# Nanobody substitutions against a Helicobacter DUF3343 protein

The target was a DUF3343 domain-containing protein from Helicobacter.

Target sequence: MIKGYVLVFTTSSAFESEAILKDLGITIKLVPTPREFSSDCGISVYFEASKEEFDIIPNALNSAKIEYEIKKI

Starting nanobody, numbered sequentially along the chain: QVQLVESGGGSVQAGGSLRLSCAASGSTGSINLMGWFRQAPGKEREGVAALNTRSGETYYADSVKGRFTVSLDNAKNTVYLQMNSLKPEDTALYYCAASPVRTTDPSDPEFYNYWGQGTQVTVSA

Structure prediction before any mutation:
């Protein structure tokens, strides 16, 4: 199980990322961006994914042309 | 689909140098991260060096800083690892890896989707 955050630069990217990952069936939640991470946006998408589910996330977000960074915890 | 082929491994004496190459083919336009990992017998695979293919930013494990240099030839879709001042503890099977992910933690093998078969590096005392 991989747990992490999709960090984004705009609020619209956070909502779009949430929608994309939810449609893929990945366990997600919009959360305040943890203080230990640098981001231009105060909202991030927390996720819990298997390795197989995780491998889908970058391609989905890249295809939607979302600017993001992923941090694993 | 991306295929990765390593080359350049071999045996050298301590203090020597080797240059590893990793040629990428297939849908390489989707790759944002390329890195080198190594695994010695009985040990876990560890990140050695990585490069963000969009920004050119590089990352190194502390154990290799100042000795190893990662670089990219975009025209050939080939990443290189120049290994200088080799030590016996650098002996390992070296893997090239690639990912479409964007991250600031490129040392974690769980972020990589594509892996080469590995090339052996042996450093004798």
């Amino acid at each position: 199980m991989i747990k992490g955050y999709v960090l984004v630069f705009t609020t619209s990217s956070a909502f779009e990322s949430e929608a994309i990952l939810k449609d893929l069936g990945i366990t997600i939640k919009l959360v305040p961006t943890p203080r230990e991470f640098s981001s231009d946006c105060g909202i991030s998408v927390y996720f819990e994914a298997s390795k197989e589910e995780f491998d889908i996330i970058p391609n989905a977000l890249n295809s939607a042309k979302i600017e993001y960074e992923i941090k694993k915890i | 689909q991306v295929q990765l082929v390593e080359s350049g491994g071999g045996s050298v004496q301590a203090g020597g140098s080797l240059r590893l190459s990793c040629a990428a083919s297939g849908s390489t336009g989707s790759i944002n991260l390329m890195g080198w990992f190594r695994q010695a017998p009985g040990k876990e695979r560890e990140g050695v060096a990585a490069l963000n293919t969009r920004s050119g930013e590089t990352y190194y494990a502390d154990s290799v800083k100042g000795r190893f240099t990662v670089s990219l030839d975009n025209a050939k879709n080939t990443v290189y690892l120049q290994m200088n001042s080799l030590k016996p503890e650098d002996t390992a099977l070296y893997y090239c890896a690639a990912s479409p992910v964007r991250t600031t933690d490129p040392s974690d093998p769980e972020f990589y989707n594509y892996w080469g078969q590995g090339t052996q590096v042996t450093v004798s005392a």

All structures and binding outcomes described here came from computation, and none was measured.

## CDR3 along the target's strand, loop and helix

The first candidate carried D108Y in CDR3. In the starting design, which served as the reference, Asp108 lay against Lys72 on a target strand and formed a salt bridge with it. The candidate ranked far worse, and no reliable pose emerged. Tyrosine cannot pair with a positive charge as a carboxylate does, so the lost charge, perhaps with the added bulk, was the likely cause.

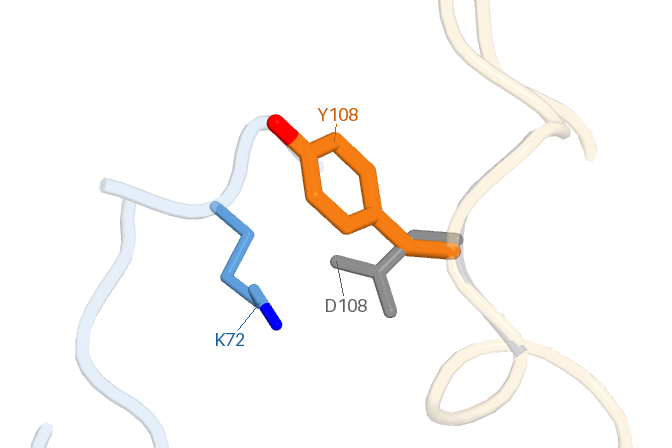
D108Y is laid onto the reference pose beside target Lys72, with the old side chain gray, the new one orange and the target blue. Each close-up shows one of several predicted models, with close polar atoms joined by dashes; the discussion ignores those that don't recur across predictions.

R102Y changed a residue that reached across a target loop. Arg102 made a salt bridge with the target's Glu67, rested on Tyr68 and shared a main-chain hydrogen bond with Ile70. Predicted affinity was much lower. The model could not place this binder with confidence, and a rigid ring may have been a poor substitute for a slender, flexible side chain.

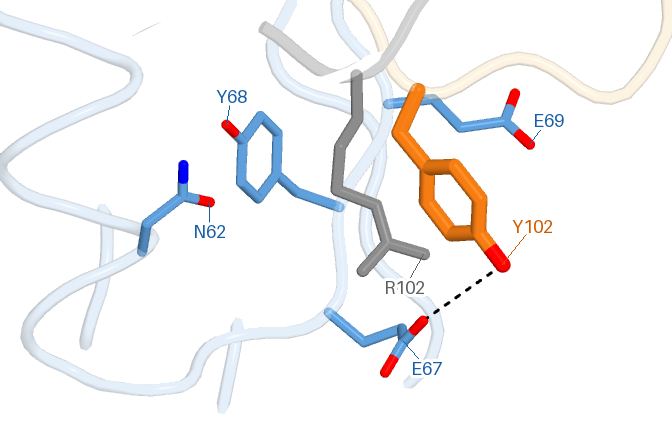
R102Y is shown with target Asn62, Glu67, Tyr68 and Glu69.

Next came P100M. The binder's Pro100 sat against Pro58 and Asn59 on a target helix, with a backbone hydrogen bond to Asn62. The calculation strongly disfavored the substitution and gave no dependable pose. Proline both restrains the backbone and offers a compact packing surface, and methionine probably replaced neither function.

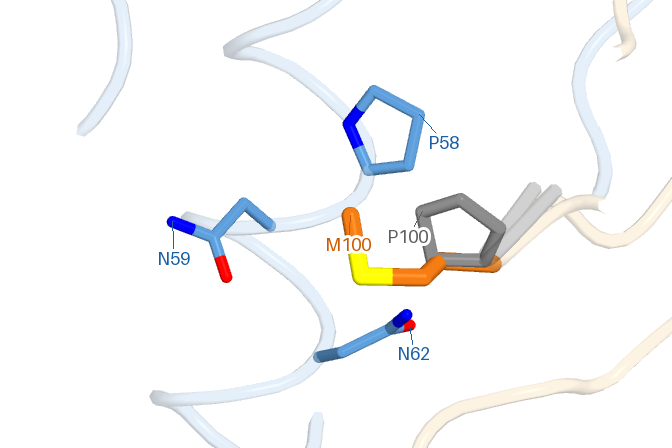
P100M is shown with target Pro58, Asn59 and Asn62.

One candidate combined R54K, V101I and E110K. The binder's Arg54, in CDR2, had no persistent target contact, while Val101 touched the target's Pro58 and Ile70. Glu110 contacted target Ile2, made a backbone hydrogen bond to Lys51 and formed a salt bridge with Lys72. The combination was expected to be a far weaker binder, and its pose was uncertain. Putting a positive charge beside the target's lysines was a plausible cause, but no single substitution could be blamed.

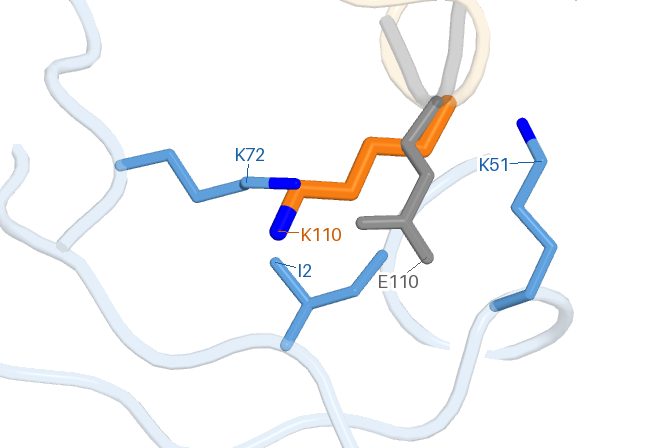
E110K is laid onto the reference pose with target Ile2, Lys51 and Lys72.

V101L was then tried alone, at the valine that bridged Pro58 on the target helix and Ile70 on the strand. It was predicted to diminish binding sharply. With no trustworthy pose to inspect, I could only infer that the space suited a small hydrophobic group, an idea consistent with the earlier candidate containing isoleucine here.

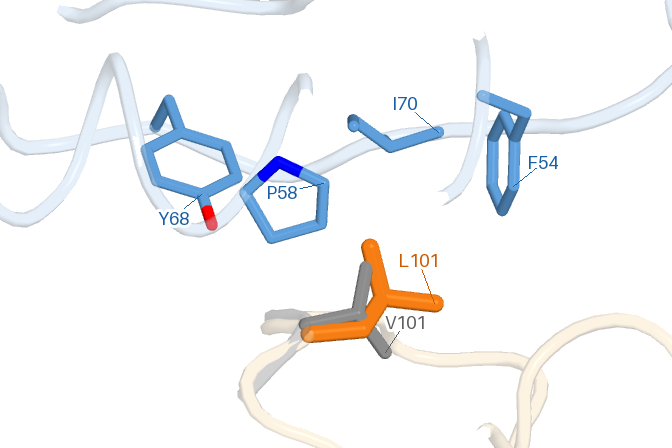
V101L is shown with target Phe54, Pro58, Tyr68 and Ile70.

## CDR2

N52L replaced a binder asparagine that had no steady contact with the target. This candidate ranked worse and lacked a well-defined pose. The contacts offered no explanation, although an indirect effect on the nanobody's loop conformation was possible.

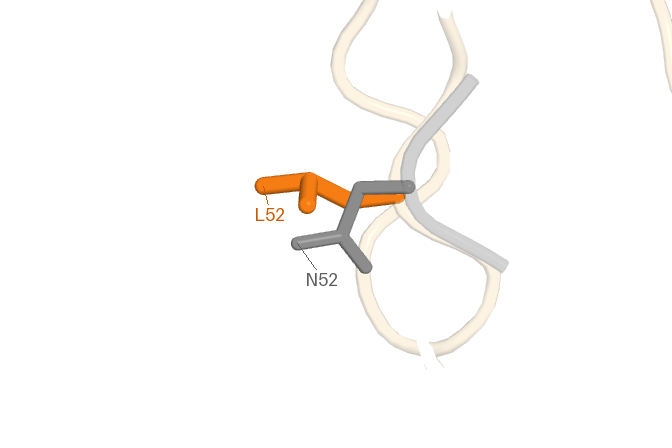
N52L is shown with no target residue near enough to be drawn.

## CDR3 beside target Phe54 and Asp55

F111E put an acid in place of the binder's Phe111, which lay against the target's Phe54, Ile70 and Lys72. Predicted affinity fell steeply, and the model found no convincing pose. Despite the nearby lysine, this site probably called for a nonpolar group, since a carboxylate is costly to remove from water and pack against hydrophobic residues.

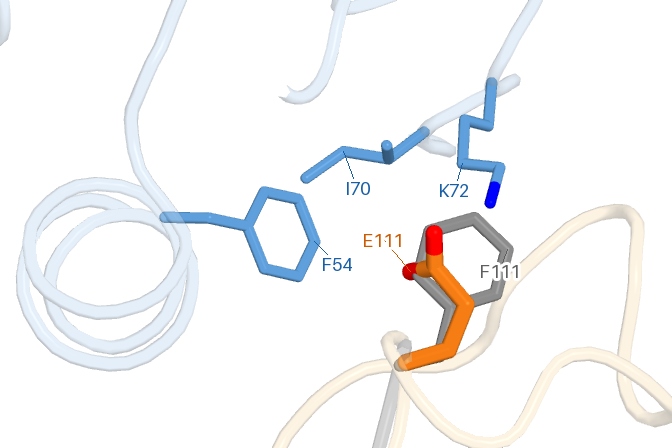
F111E is laid onto the reference pose with target Phe54, Ile70 and Lys72.

F111L exchanged the same ring, with its contacts to target Phe54, Ile70 and Lys72, for an aliphatic side chain. The calculation favored it, and it became the reference. Leu111 still touched Phe54 and Lys72 but no longer reached Ile70. An aromatic ring was evidently unnecessary. Leucine may have fitted more comfortably, though the contacts alone did not account for the gain.

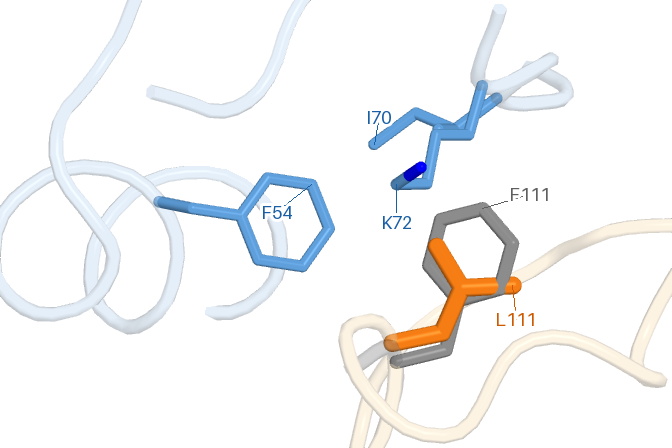
F111L is shown with target Phe54, Ile70 and Lys72.

Two positions along, N113T altered a binder residue that rested on Asp55 of the target helix. The substitution was predicted to boost binding and was carried forward with F111L. Thr113 kept the packing and added a hydrogen bond to Asp55. A short side chain presenting a hydroxyl to the carboxylate was the likely source of the improvement.

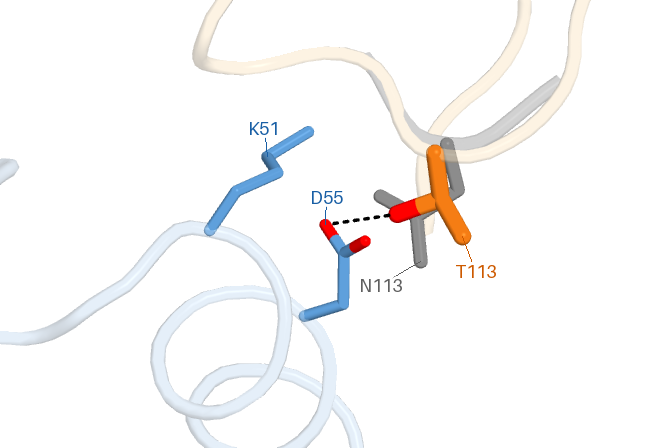
N113T is shown with target Lys51 and Asp55.

## CDR3 contacts on the helix and strand

P100W placed a large aromatic group where the binder's proline met target Pro58, Asn59 and Asn62. It ranked far below the reference. Trp100 retained the Asn59 packing and the backbone bond to Asn62 but lost Pro58. A backbone hydrogen bond that the reference made from binder Arg102 to target Tyr68 also disappeared, suggesting that the disturbance spread along CDR3.

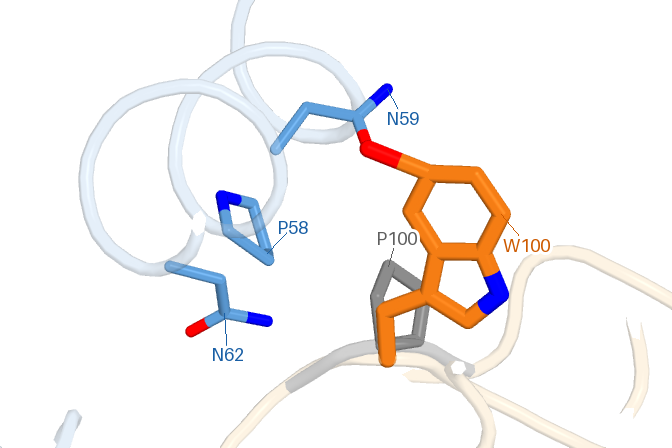
P100W is shown with target Pro58, Asn59 and Asn62.

L111I swapped the binder's leucine, which touched target Phe54 and Lys72, for its isomer. The result was expected to be a much weaker binder. Ile111 contacted only Phe54. Isoleucine branches closer to the backbone, which may have kept it from reaching Lys72, so hydrophobicity alone did not seem sufficient.

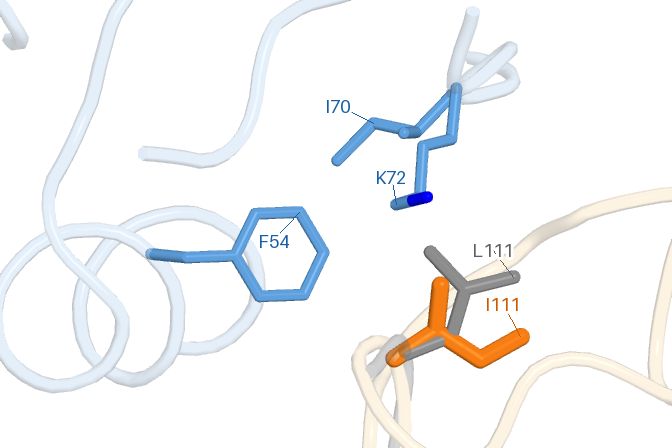
L111I is shown with target Phe54, Ile70 and Lys72.

P100T offered a small polar residue in place of the proline lying on target Pro58 and Asn59. Predicted affinity was lower, though the drop was milder than with methionine or tryptophan. Thr100 kept the backbone bond to Asn62 and hydrogen-bonded to Asn59, but the proline's packing was gone. Small size may have limited the penalty without making up for the ring's fit and rigidity.

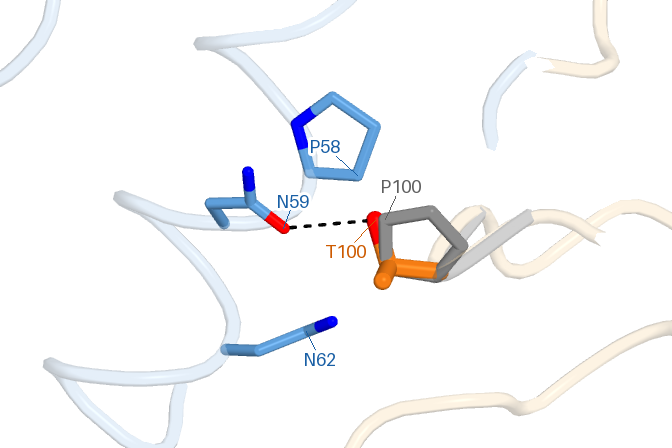
P100T is shown with target Pro58, Asn59 and Asn62.

## The target loop and the surroundings of Lys72

R102L was made in a reference whose Arg102 packed on target Tyr68 and had backbone hydrogen bonds to Tyr68 and Ile70. The salt bridge to Glu67 was not evident in that model. The calculation heavily disfavored leucine and yielded no credible pose. Together with the tyrosine result, this suggested that a branched or ring-shaped, largely nonpolar side chain was ill suited to this loop.

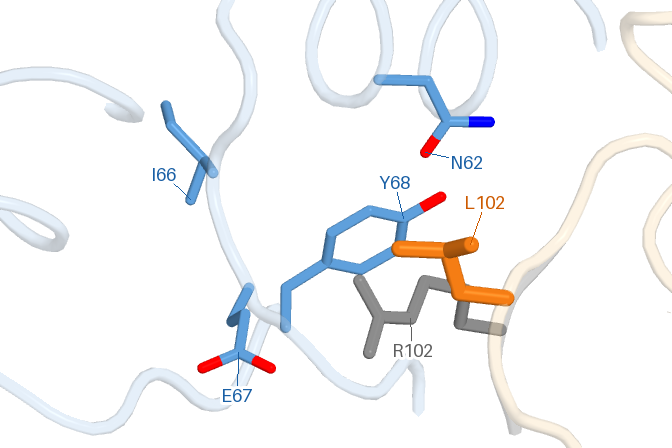
R102L is shown with target Asn62, Ile66, Glu67 and Tyr68.

Another candidate brought together S30T, P106L and E110D. The binder's Ser30, in CDR1, only grazed target Asn59 and Asn62, and its Pro106, in CDR3, made no lasting contact. Glu110 packed against target Ile2 and Lys72, with the backbone bond to Lys51 and the salt bridge to Lys72. This candidate ranked better, and all three substitutions entered the reference. Thr30 remained marginal, Leu106 had no steady contact, and Asp110 preserved the glutamate's interactions. The unchanged contacts did not explain the gain, and none of the substitutions could be credited individually.

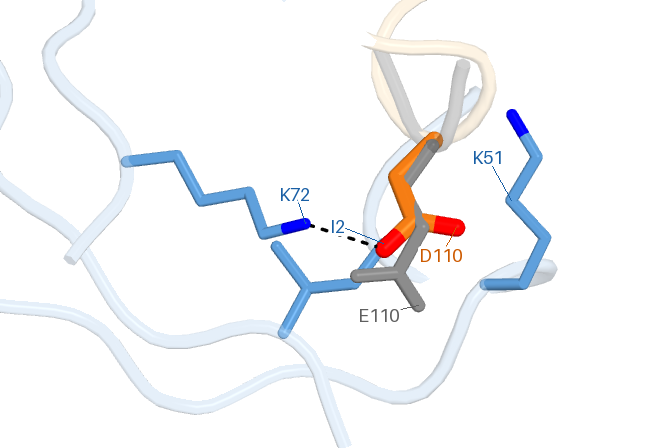
E110D is shown with target Ile2, Lys51 and Lys72.

L111I was tried again in this new background, where binder Leu111 still lay against target Phe54 and Lys72. It was predicted to diminish binding, although less severely than before. Once more isoleucine kept Phe54 and lost Lys72, supporting the inference that side-chain shape mattered here.

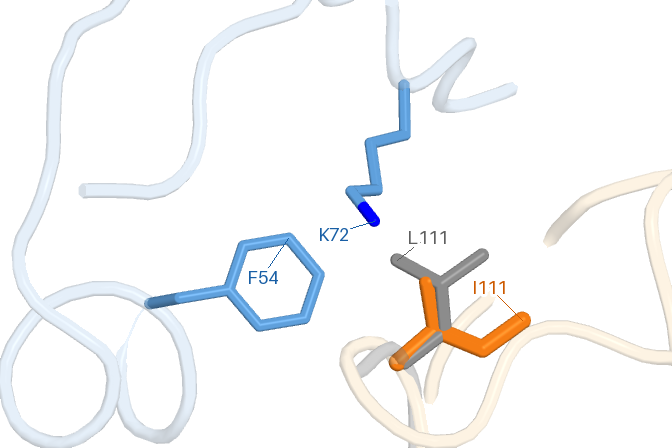
L111I is shown with target Phe54 and Lys72.

R102Q removed the charge from binder Arg102, which in this reference formed the salt bridge with target Glu67 alongside its contacts with Tyr68 and Ile70. The ranking was essentially unchanged, and the reference kept arginine. Gln102 lost the salt bridge but retained the Tyr68 packing and the backbone bonds to Tyr68 and Ile70. The charge therefore seemed dispensable. What arginine and glutamine shared, and leucine and tyrosine lacked, was a flexible chain with a polar tip.

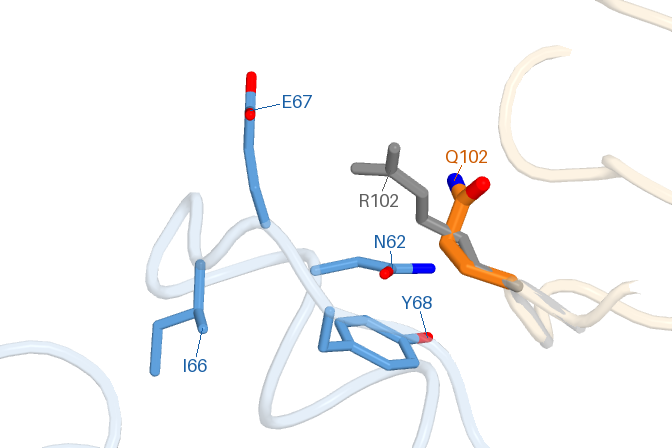
R102Q is shown with target Asn62, Ile66, Glu67 and Tyr68.

## The interface as a whole

The best design carried S30T, P106L, E110D, F111L and N113T. It ranked far better than the starting nanobody, and its interface was predicted with confidence.

Final sequence: QVQLVESGGGSVQAGGSLRLSCAASGSTGTINLMGWFRQAPGKEREGVAALNTRSGETYYADSVKGRFTVSLDNAKNTVYLQMNSLKPEDTALYYCAASPVRTTDLSDPDLYTYWGQGTQVTVSA

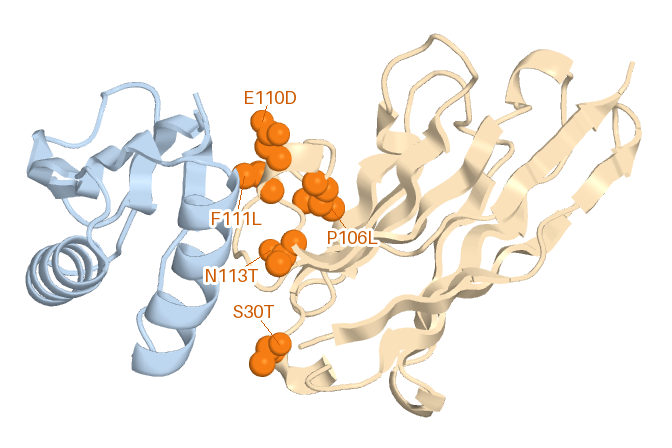
The final complex is shown with the target pale blue, the binder pale orange and the side chains that differ from the start as orange spheres.

The predictions favored a binder whose CDR3 spanned the target's helix and neighboring strand. On the helix, they preferred proline at binder position 100 against target Pro58 and Asn59, valine at 101 between Pro58 and Ile70, and threonine at 113 to hydrogen-bond with Asp55. Position 111 was best served by leucine, a nonpolar side chain that reached both target Phe54 and Lys72.

Along the loop and strand, binder position 102 accepted arginine or glutamine, both of which packed on target Tyr68 and kept the backbone bonds. Binder Thr103 hydrogen-bonded to the backbone of target Ile70, Thr104 to Glu69 and Lys71, and Tyr112, through its backbone, to Lys51, though none of these was varied. Acids at binder positions 108 and 110 paired with target Lys72 and looked worth keeping, although 110 was only ever changed alongside other positions.

The calculations argued against replacing the binder's Pro100, enlarging Val101, putting leucine or tyrosine at 102, trading Asp108 for tyrosine, or placing glutamate or isoleucine at 111. Lysine at 110 was suspect, and leucine at 52 was disfavored even without a steady target contact. Overall, they favored compact, closely fitted hydrophobic side chains, with negative charge around the target's Lys72.